# Substitutions at an antibody interface with integration host factor subunit beta

The target, integration host factor subunit beta from Treponema denticola: MKKKRSKIDIIDSVYRNNPQYQLKHINAISNLFLDELSVLLQQGIPVEIRGLGSFDFAVLHGRKNARNPKTGETVLTADRCKVRFKPGRELKEALHKIDTQELIES

The starting antibody Fv: VH: EVQLQESGPSLVKPSQTLSLTCSVTGDSVTSDVWSWIRKFPGNKLEYMGYINLSGSTYYHPSLKSRISITRDTSKNQYYLQLNSVTTEDTATYYCARLDDGYWGQGTSVTVSS VL: DIVLTQSPATLSVTPGDSVSLSCRASQSIDSYLHWYQQKSHESPRLLIKYASTRESGIPSRFSGSGSGTDFTLSINSVETEDFGMYFCQQNTKMPLTFGGGTKLEIK

This is the structural model for those sequences.
Amino acid sequence: MKKKRSKIDIIDSVYRNNPQYQLKHINAISNLFLDELSVLLQQGIPVEIRGLGSFDFAVLHGRKNARNPKTGETVLTADRCKVRFKPGRELKEALHKIDTQELIES
Amino acid sequence: EVQLQESGPSLVKPSQTLSLTCSVTGDSVTSDVWSWIRKFPGNKLEYMGYINLSGSTYYHPSLKSRISITRDTSKNQYYLQLNSVTTEDTATYYCARLDDGYWGQGTSVTVSS
Amino acid sequence: DIVLTQSPATLSVTPGDSVSLSCRASQSIDSYLHWYQQKSHESPRLLIKYASTRESGIPSRFSGSGSGTDFTLSINSVETEDFGMYFCQQNTKMPLTFGGGTKLEIK
């Protein structure tokens, strides 16, 4: 199982590969970028990031015929909005090379 | 103003571990990138590595198997450990915040039997 | 690793002379080169950042120039306090590396 990386781990990697920039500036700009991305997504605005992929939205429809397993009564659930990420072309091609057995066993 | 001060032994025997302390005043050890650099006899400087805001470290590839950089936020200190030293590790050791040009005064370490 | 080669190794001058110290990189480092001064029994002192930007408090007689692989530190009218070691350092790629130094000494 591969270890999950956090935002600060990504920022450290940027600094390590680009030490001409101060880590504090990389950190500040990276957070500003992510904050603006979050604001756009919170507003339901689709976002495309070339070289990575795109973010858009899906509606998860509520159920009218769902049943409570304990009582047998029909339950209604509300529609919900989800953010979806769609890998771009280059990322999709790279994903074909990942060892899927390693991912499943994690 | 940020000040750095190295401390530790001046003499270490071969095969032992060199342990040095950098005491920081004027800012937190969790606020920036904090480095170790050494200067060999003959004035050759070598960048050894760093510890950053999150506690993540970078080590020079030639030292990777022997070096450890850690910190103690309650004492506002960060540390160098260098294992299995030889006479080739004889140098003056500096702690530094390189991005701002802040260096400690340096501490001379001799590795000898 | 990026190798920085400084020349000359030693430069003997009389106060009042003007001098140039060279630093050459083994590959392009754009303008990401810094200059330090180190006097006997002192820590390194940052003089110039990014090839040509003088640090606060550094006398105007110090200047830096160059880009790519060839860099120069110039000292106009050397003063007695300027004698010591001068190092260049690059920060385009880890590990950070230093030049071998130039010793500026009194003739």

The site comprises a helical face carrying Asp12, Tyr15 and Arg16, a loop from Pro19 to Gln22, and the helix beginning with Leu23 and Lys24. Antibody residues are prefixed H: (heavy) or L: (light), target residues have no prefix, and numbering is sequential along each chain. All structures and outcomes here are computed, with no experimental check.

## The light chain and the target loop

The first step changes L: tyrosine 32 to valine, and the predicted outcome is no real change in binding. Valine rests against Gln20 as tyrosine does, so the ring is not essential here. H:Tyr50 gains a hydrogen bond to Arg16, while L:Asn91 stops packing against Pro19. The starting design remains the current lead.

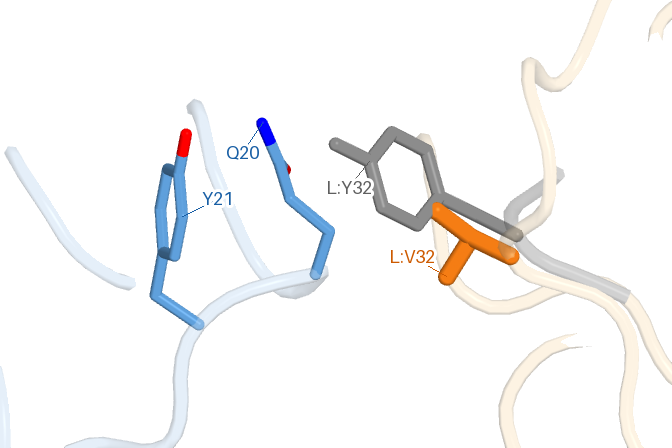
L: tyrosine 32 to valine beside Gln20 and Tyr21, with the old side chain gray, the new one orange and target residues blue. Throughout, dashed lines are the polar contacts of just the one model drawn; the description keeps to bonds found in a majority of the models.

In the L: tyrosine 32 to leucine variant, the modelled hold on the target is far weaker. The Gln20 contact gives way to no reliable docking at all. Leucine is only one carbon larger than valine, and the contacts do not explain the difference.

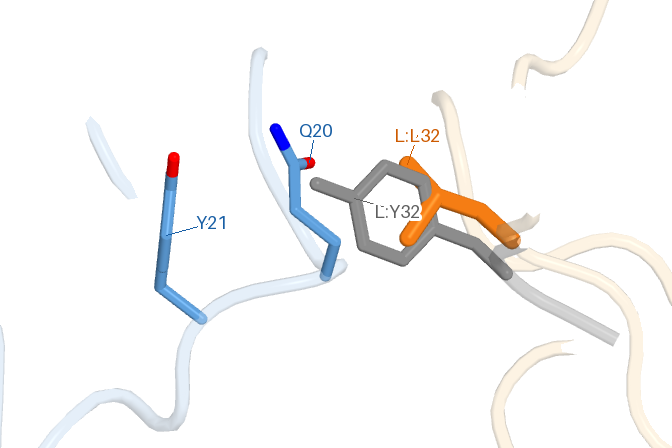
L: tyrosine 32 to leucine, with Gln20 and Tyr21.

The variant combining L: threonine 92 to tyrosine and L: lysine 93 to serine, modelled with the target, seems a much weaker binder. Both original residues only graze the area around Pro19, yet the complex becomes uncertain. Crowding by tyrosine is possible, but neither substitution is tested alone.

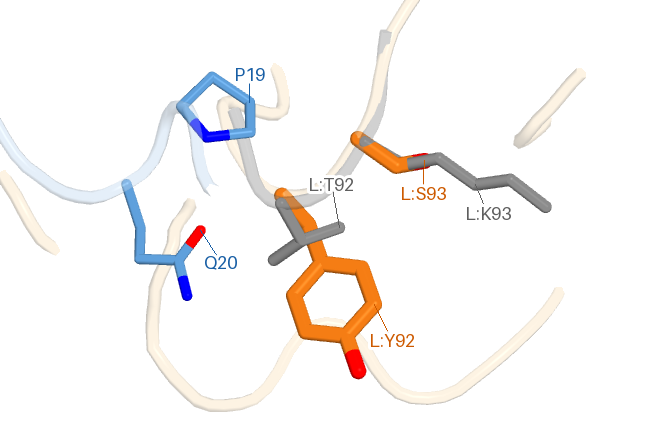
L: threonine 92 to tyrosine and L: lysine 93 to serine, overlaid on the lead's pose near Pro19 and Gln20.

Predicted binding under L: tyrosine 50 to leucine plus L: leucine 96 to isoleucine is preserved. L:Tyr50's hydrogen bond to the Gln20 backbone and L:Leu96's packing against Pro19 both disappear, with neither replacement making lasting contact. Those interactions look dispensable in this design, but the pair is not carried forward.

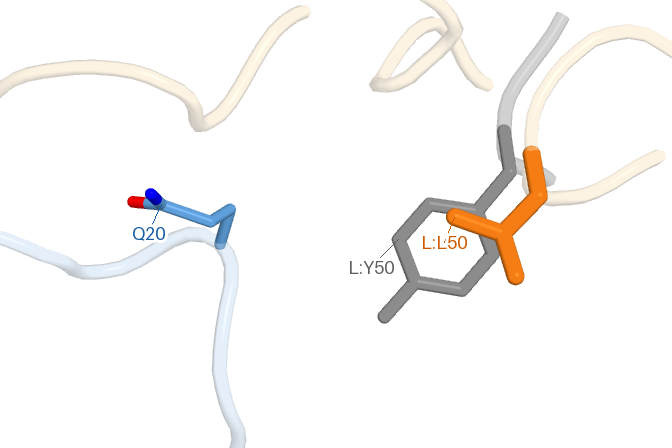
L: tyrosine 50 to leucine, with Gln20.

## Around Gln22 and the helical face

With H: aspartate 99 to asparagine in place, the target is predicted to be engaged far worse than by the current lead. H:Asp99 packs against Gln22 and hydrogen-bonds to it through its own backbone, whereas the variant has no well-defined placement. Asparagine is nearly the same shape, which suggests the carboxylate matters.

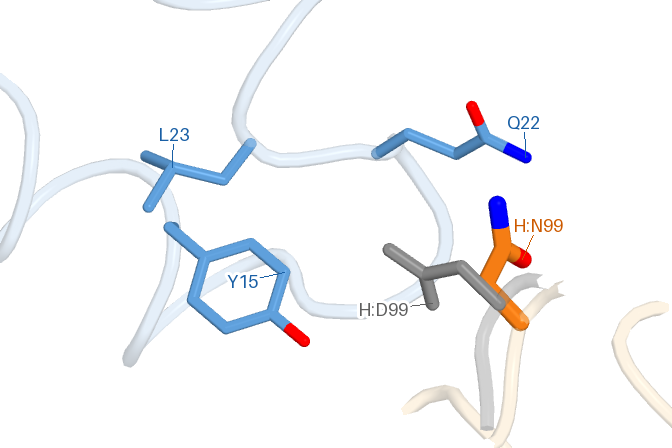
H: aspartate 99 to asparagine, overlaid on the lead's pose near Tyr15, Gln22 and Leu23.

The computed outcome of H: threonine 57 to isoleucine with L: methionine 94 to arginine is a large loss of binding. In the lead, the H:Thr57 backbone bonds to Arg16, and L:Met94 lies against Arg16 and Pro19. The variant fails to dock convincingly. Repulsion between the two arginines is plausible, though the isoleucine could also contribute.

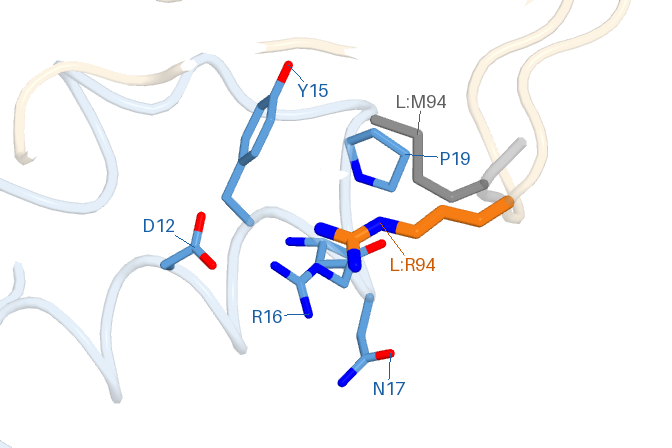
L: methionine 94 to arginine, overlaid on the lead's pose near Tyr15, Arg16 and Pro19.

In the H: tyrosine 50 to leucine variant, the expected hold is much weaker. Tyrosine both hydrogen-bonds to Asp12 and packs against Tyr15. Leucine has neither the hydroxyl nor the broad ring, which may be why no dependable complex emerges.

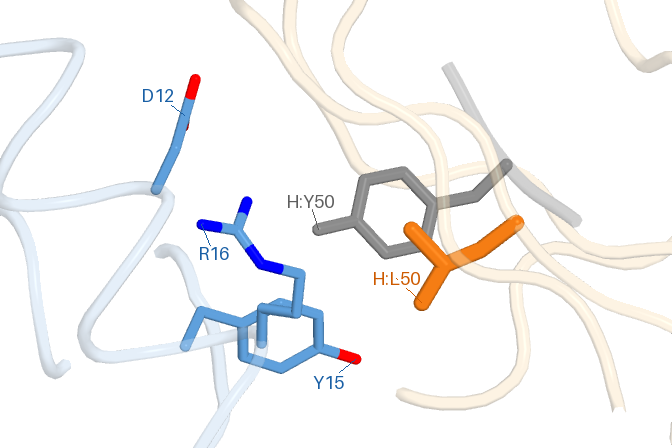
H: tyrosine 50 to leucine, with Asp12, Tyr15 and Arg16.

The L: tyrosine 32 to arginine variant appears in the model to be a far weaker binder. A flexible, charged chain replaces the ring beside Gln20, and the antibody's position becomes too uncertain to assign contacts.

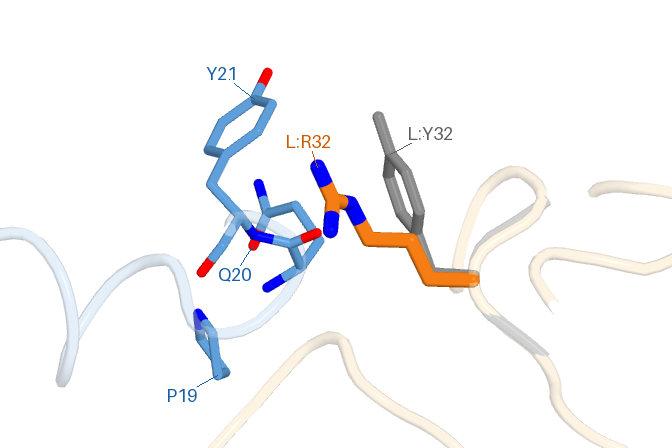
L: tyrosine 32 to arginine, overlaid on the lead's pose near Pro19, Gln20 and Tyr21.

Modelled binding under H: aspartate 100 to glutamine is severely impaired. The aspartate only brushes Lys24, yet the variant finds no settled orientation. Opposite charges attract even without close packing, so losing the acid near this lysine may be the cause.

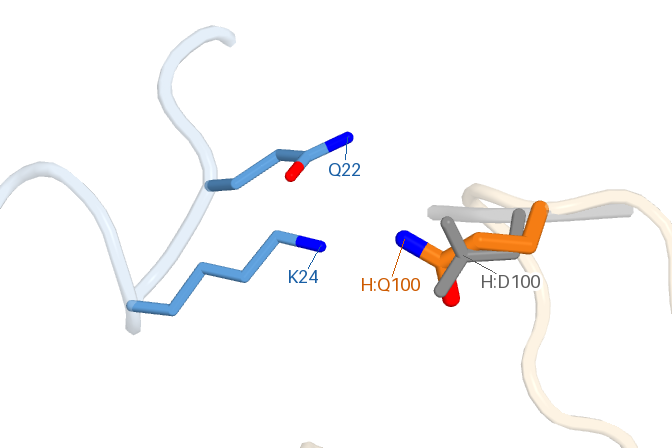
H: aspartate 100 to glutamine, overlaid on the lead's pose near Gln22 and Lys24.

## CDR-L3, CDR-L1 and their neighbours

With L: threonine 92 to asparagine and L: leucine 96 to phenylalanine in place, the target is predicted to be engaged better than by the current lead. L:Asn92 remains peripheral, and L:Phe96 takes over the packing against Pro19. Aromatic rings often suit proline, though neither substitution can be credited separately.

Elsewhere, H:Asp99 gains hydrogen bonds to Tyr15 and the Leu23 backbone, and H:Asn52 now packs against Asp12. L:Tyr50 gives up its Gln20 bond and L:Asn91 its Pro19 packing. This variant becomes the current lead.

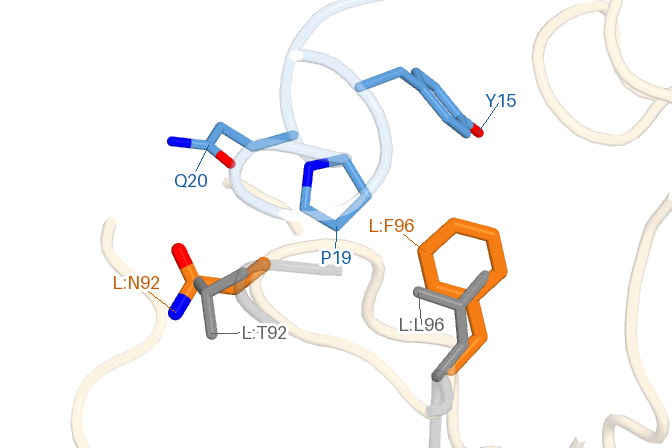
L: leucine 96 to phenylalanine and L: threonine 92 to asparagine, with Tyr15, Pro19 and Gln20.

The predicted outcome of L: tyrosine 32 to glutamine is a large loss of binding. Glutamine still meets Gln20, but H:Asp99 loses its bond to the Leu23 backbone. An unfavorable approach between H:Arg97 and Lys24 also disappears, evidently without compensating. The effect seems to reach across the interface.

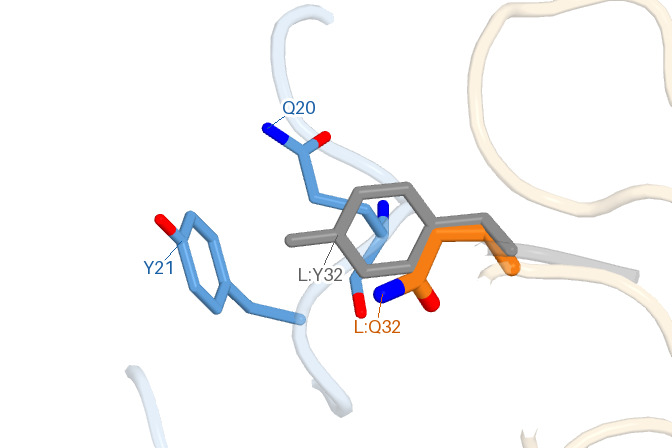
L: tyrosine 32 to glutamine, with Gln20 and Tyr21.

In the variant pairing H: tyrosine 58 to phenylalanine with L: tyrosine 32 to arginine, the computed hold is far weaker. Position H:58 loses its Arg16 contact, and H:Asp99 its Tyr15 bond. L:Arg32 leaves Gln20 for Ile8, Leu23 and a salt bridge with Asp12, implying a different docking arrangement. A new salt bridge need not mean a better interface.

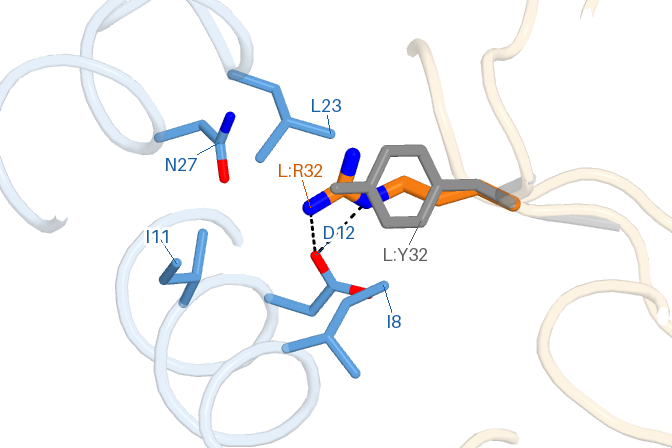
L: tyrosine 32 to arginine, with the previous binder overlaid on the new pose near Ile8, Asp12 and Leu23.

## The heavy-chain loops and the Gln20 edge

The variant carrying H: aspartate 99 to arginine and L: lysine 93 to aspartate, modelled in complex, seems a much weaker binder. H:Asp99 engages Tyr15, Gln22 and Leu23, while L:Lys93 only skims Pro19. The variant has no trustworthy placement. Arginine cannot accept hydrogen bonds as aspartate does, a plausible cause, although both charges are reversed together.

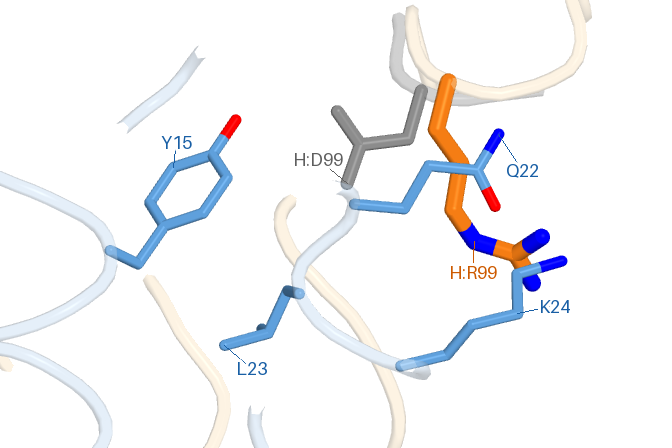
H: aspartate 99 to arginine, overlaid on the lead's pose near Tyr15, Gln22, Leu23 and Lys24.

Predicted binding under H: serine 56 to asparagine plus H: aspartate 99 to glutamate is impaired. Position H:56 trades its hydrogen bond to Asp12 for one to Asp9, while packing against Asp12. Glutamate keeps the Tyr15 bond and Gln22 packing but loses the bonds to Gln22 and Leu23. Its extra length may spoil the geometry, though the pairing leaves that unproven.

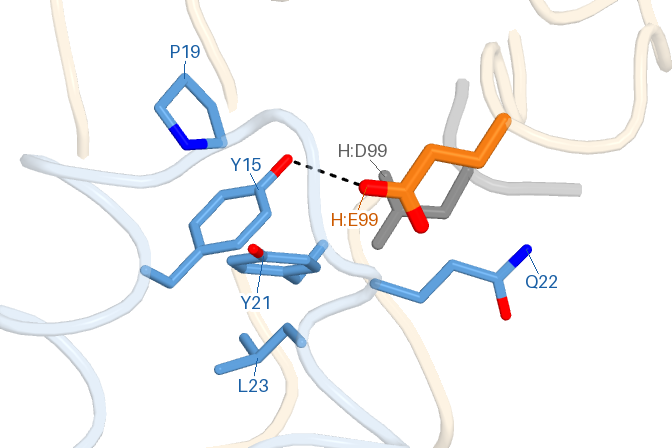
H: aspartate 99 to glutamate, with Tyr15, Gln22 and Leu23.

With L: tyrosine 32 to aspartate in place, the target is expected to be engaged worse than by the current lead. Gln20 packing persists and L:Tyr50 regains its bond there, but H:Asp99 loses Tyr15, and H:Asn52 shifts its packing from Asp12 to Leu23. Touching Gln20 is apparently not enough.

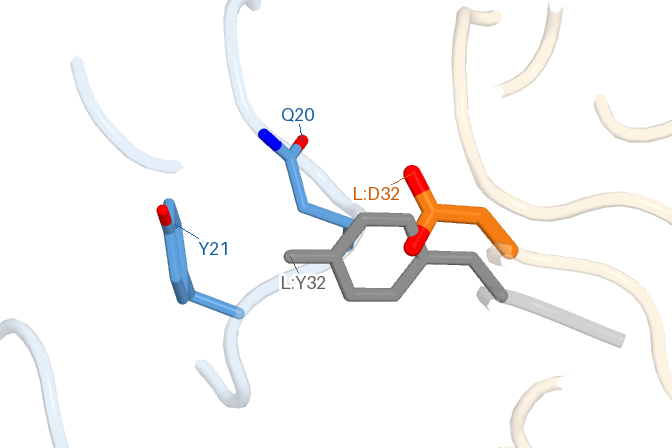
L: tyrosine 32 to aspartate, with Gln20 and Tyr21.

The computed outcome of H: asparagine 52 to leucine is a gain in binding. Leucine surrenders asparagine's hydrogen bond to Asp12 but packs against both Asp12 and Tyr15, and H:Ser56 gains a bond to Arg16. Covering the Tyr15 ring is probably worth more than the lost bond, especially as H:Ser54 supplies Asp12 with polar partners. This becomes the current lead.

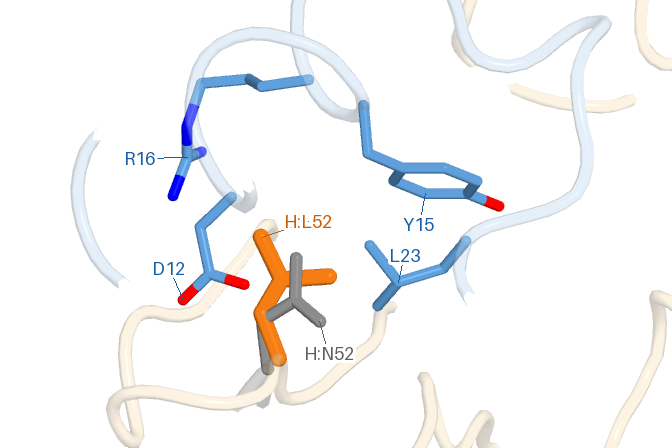
H: asparagine 52 to leucine, with Asp12, Tyr15, Arg16 and Leu23.

In the H: aspartate 99 to leucine variant, the predicted hold is weaker. Leucine still packs against Gln22, but the hydrogen bonds to Gln22 and the Leu23 backbone vanish. New contacts from H:Leu53 to Ile11, H:Asp100 to Gln22 and L:Tyr50 to Gln20 do not make up the difference, so aspartate stays.

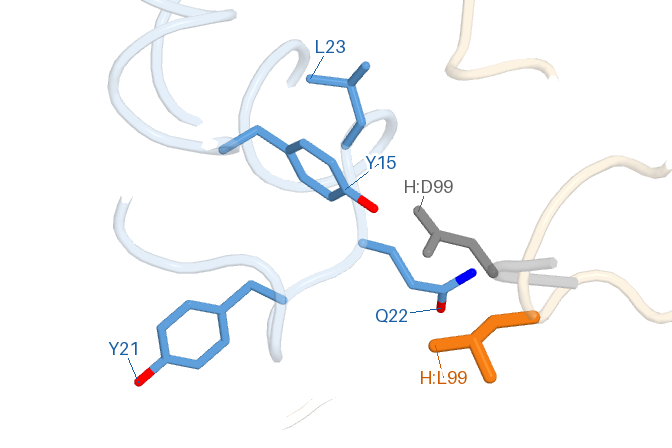
H: aspartate 99 to leucine, with Tyr15, Gln22 and Leu23.

## The whole interface

The best design carries L: threonine 92 to asparagine, L: leucine 96 to phenylalanine and H: asparagine 52 to leucine. It is predicted to bind far better than the starting antibody, with a confidently modelled interface.

Its sequence: VH: EVQLQESGPSLVKPSQTLSLTCSVTGDSVTSDVWSWIRKFPGNKLEYMGYILLSGSTYYHPSLKSRISITRDTSKNQYYLQLNSVTTEDTATYYCARLDDGYWGQGTSVTVSS VL: DIVLTQSPATLSVTPGDSVSLSCRASQSIDSYLHWYQQKSHESPRLLIKYASTRESGIPSRFSGSGSGTDFTLSINSVETEDFGMYFCQQNNKMPFTFGGGTKLEIK

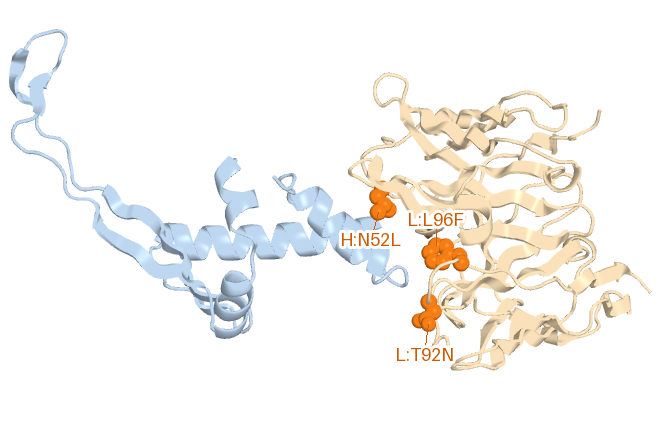
The final complex, with the target pale blue, the binder pale orange and substituted side chains as orange spheres.

The predictions favor hydrophobic cover for Tyr15 and Leu23, supplied by H:Val33, H:Tyr50, H:Leu52 and H:Leu53. Polar groups border this patch: H:Ser54 bonds to Asp12, while H:Ser56 and the H:Thr57 backbone bond to Arg16. Along the target loop, L:Met94 and L:Phe96 provide nonpolar packing for Pro19, and L:Asn91 hydrogen-bonds to the backbone.

They also favor two short acids in CDR-H3. H:Asp99 engages Gln22 and the Leu23 backbone, and every variant replacing it fares worse. H:Asp100 forms a salt bridge with Lys24 in the final model. At L:32, tyrosine is the best-supported choice, with valine matching it in the starting design.

On these predictions, avoid neutralizing either aspartate, replacing H:Tyr50 with leucine, or putting leucine, glutamine, aspartate or arginine at L:32. Positive charge beside Arg16 is also suspect, although that evidence comes only from a paired substitution.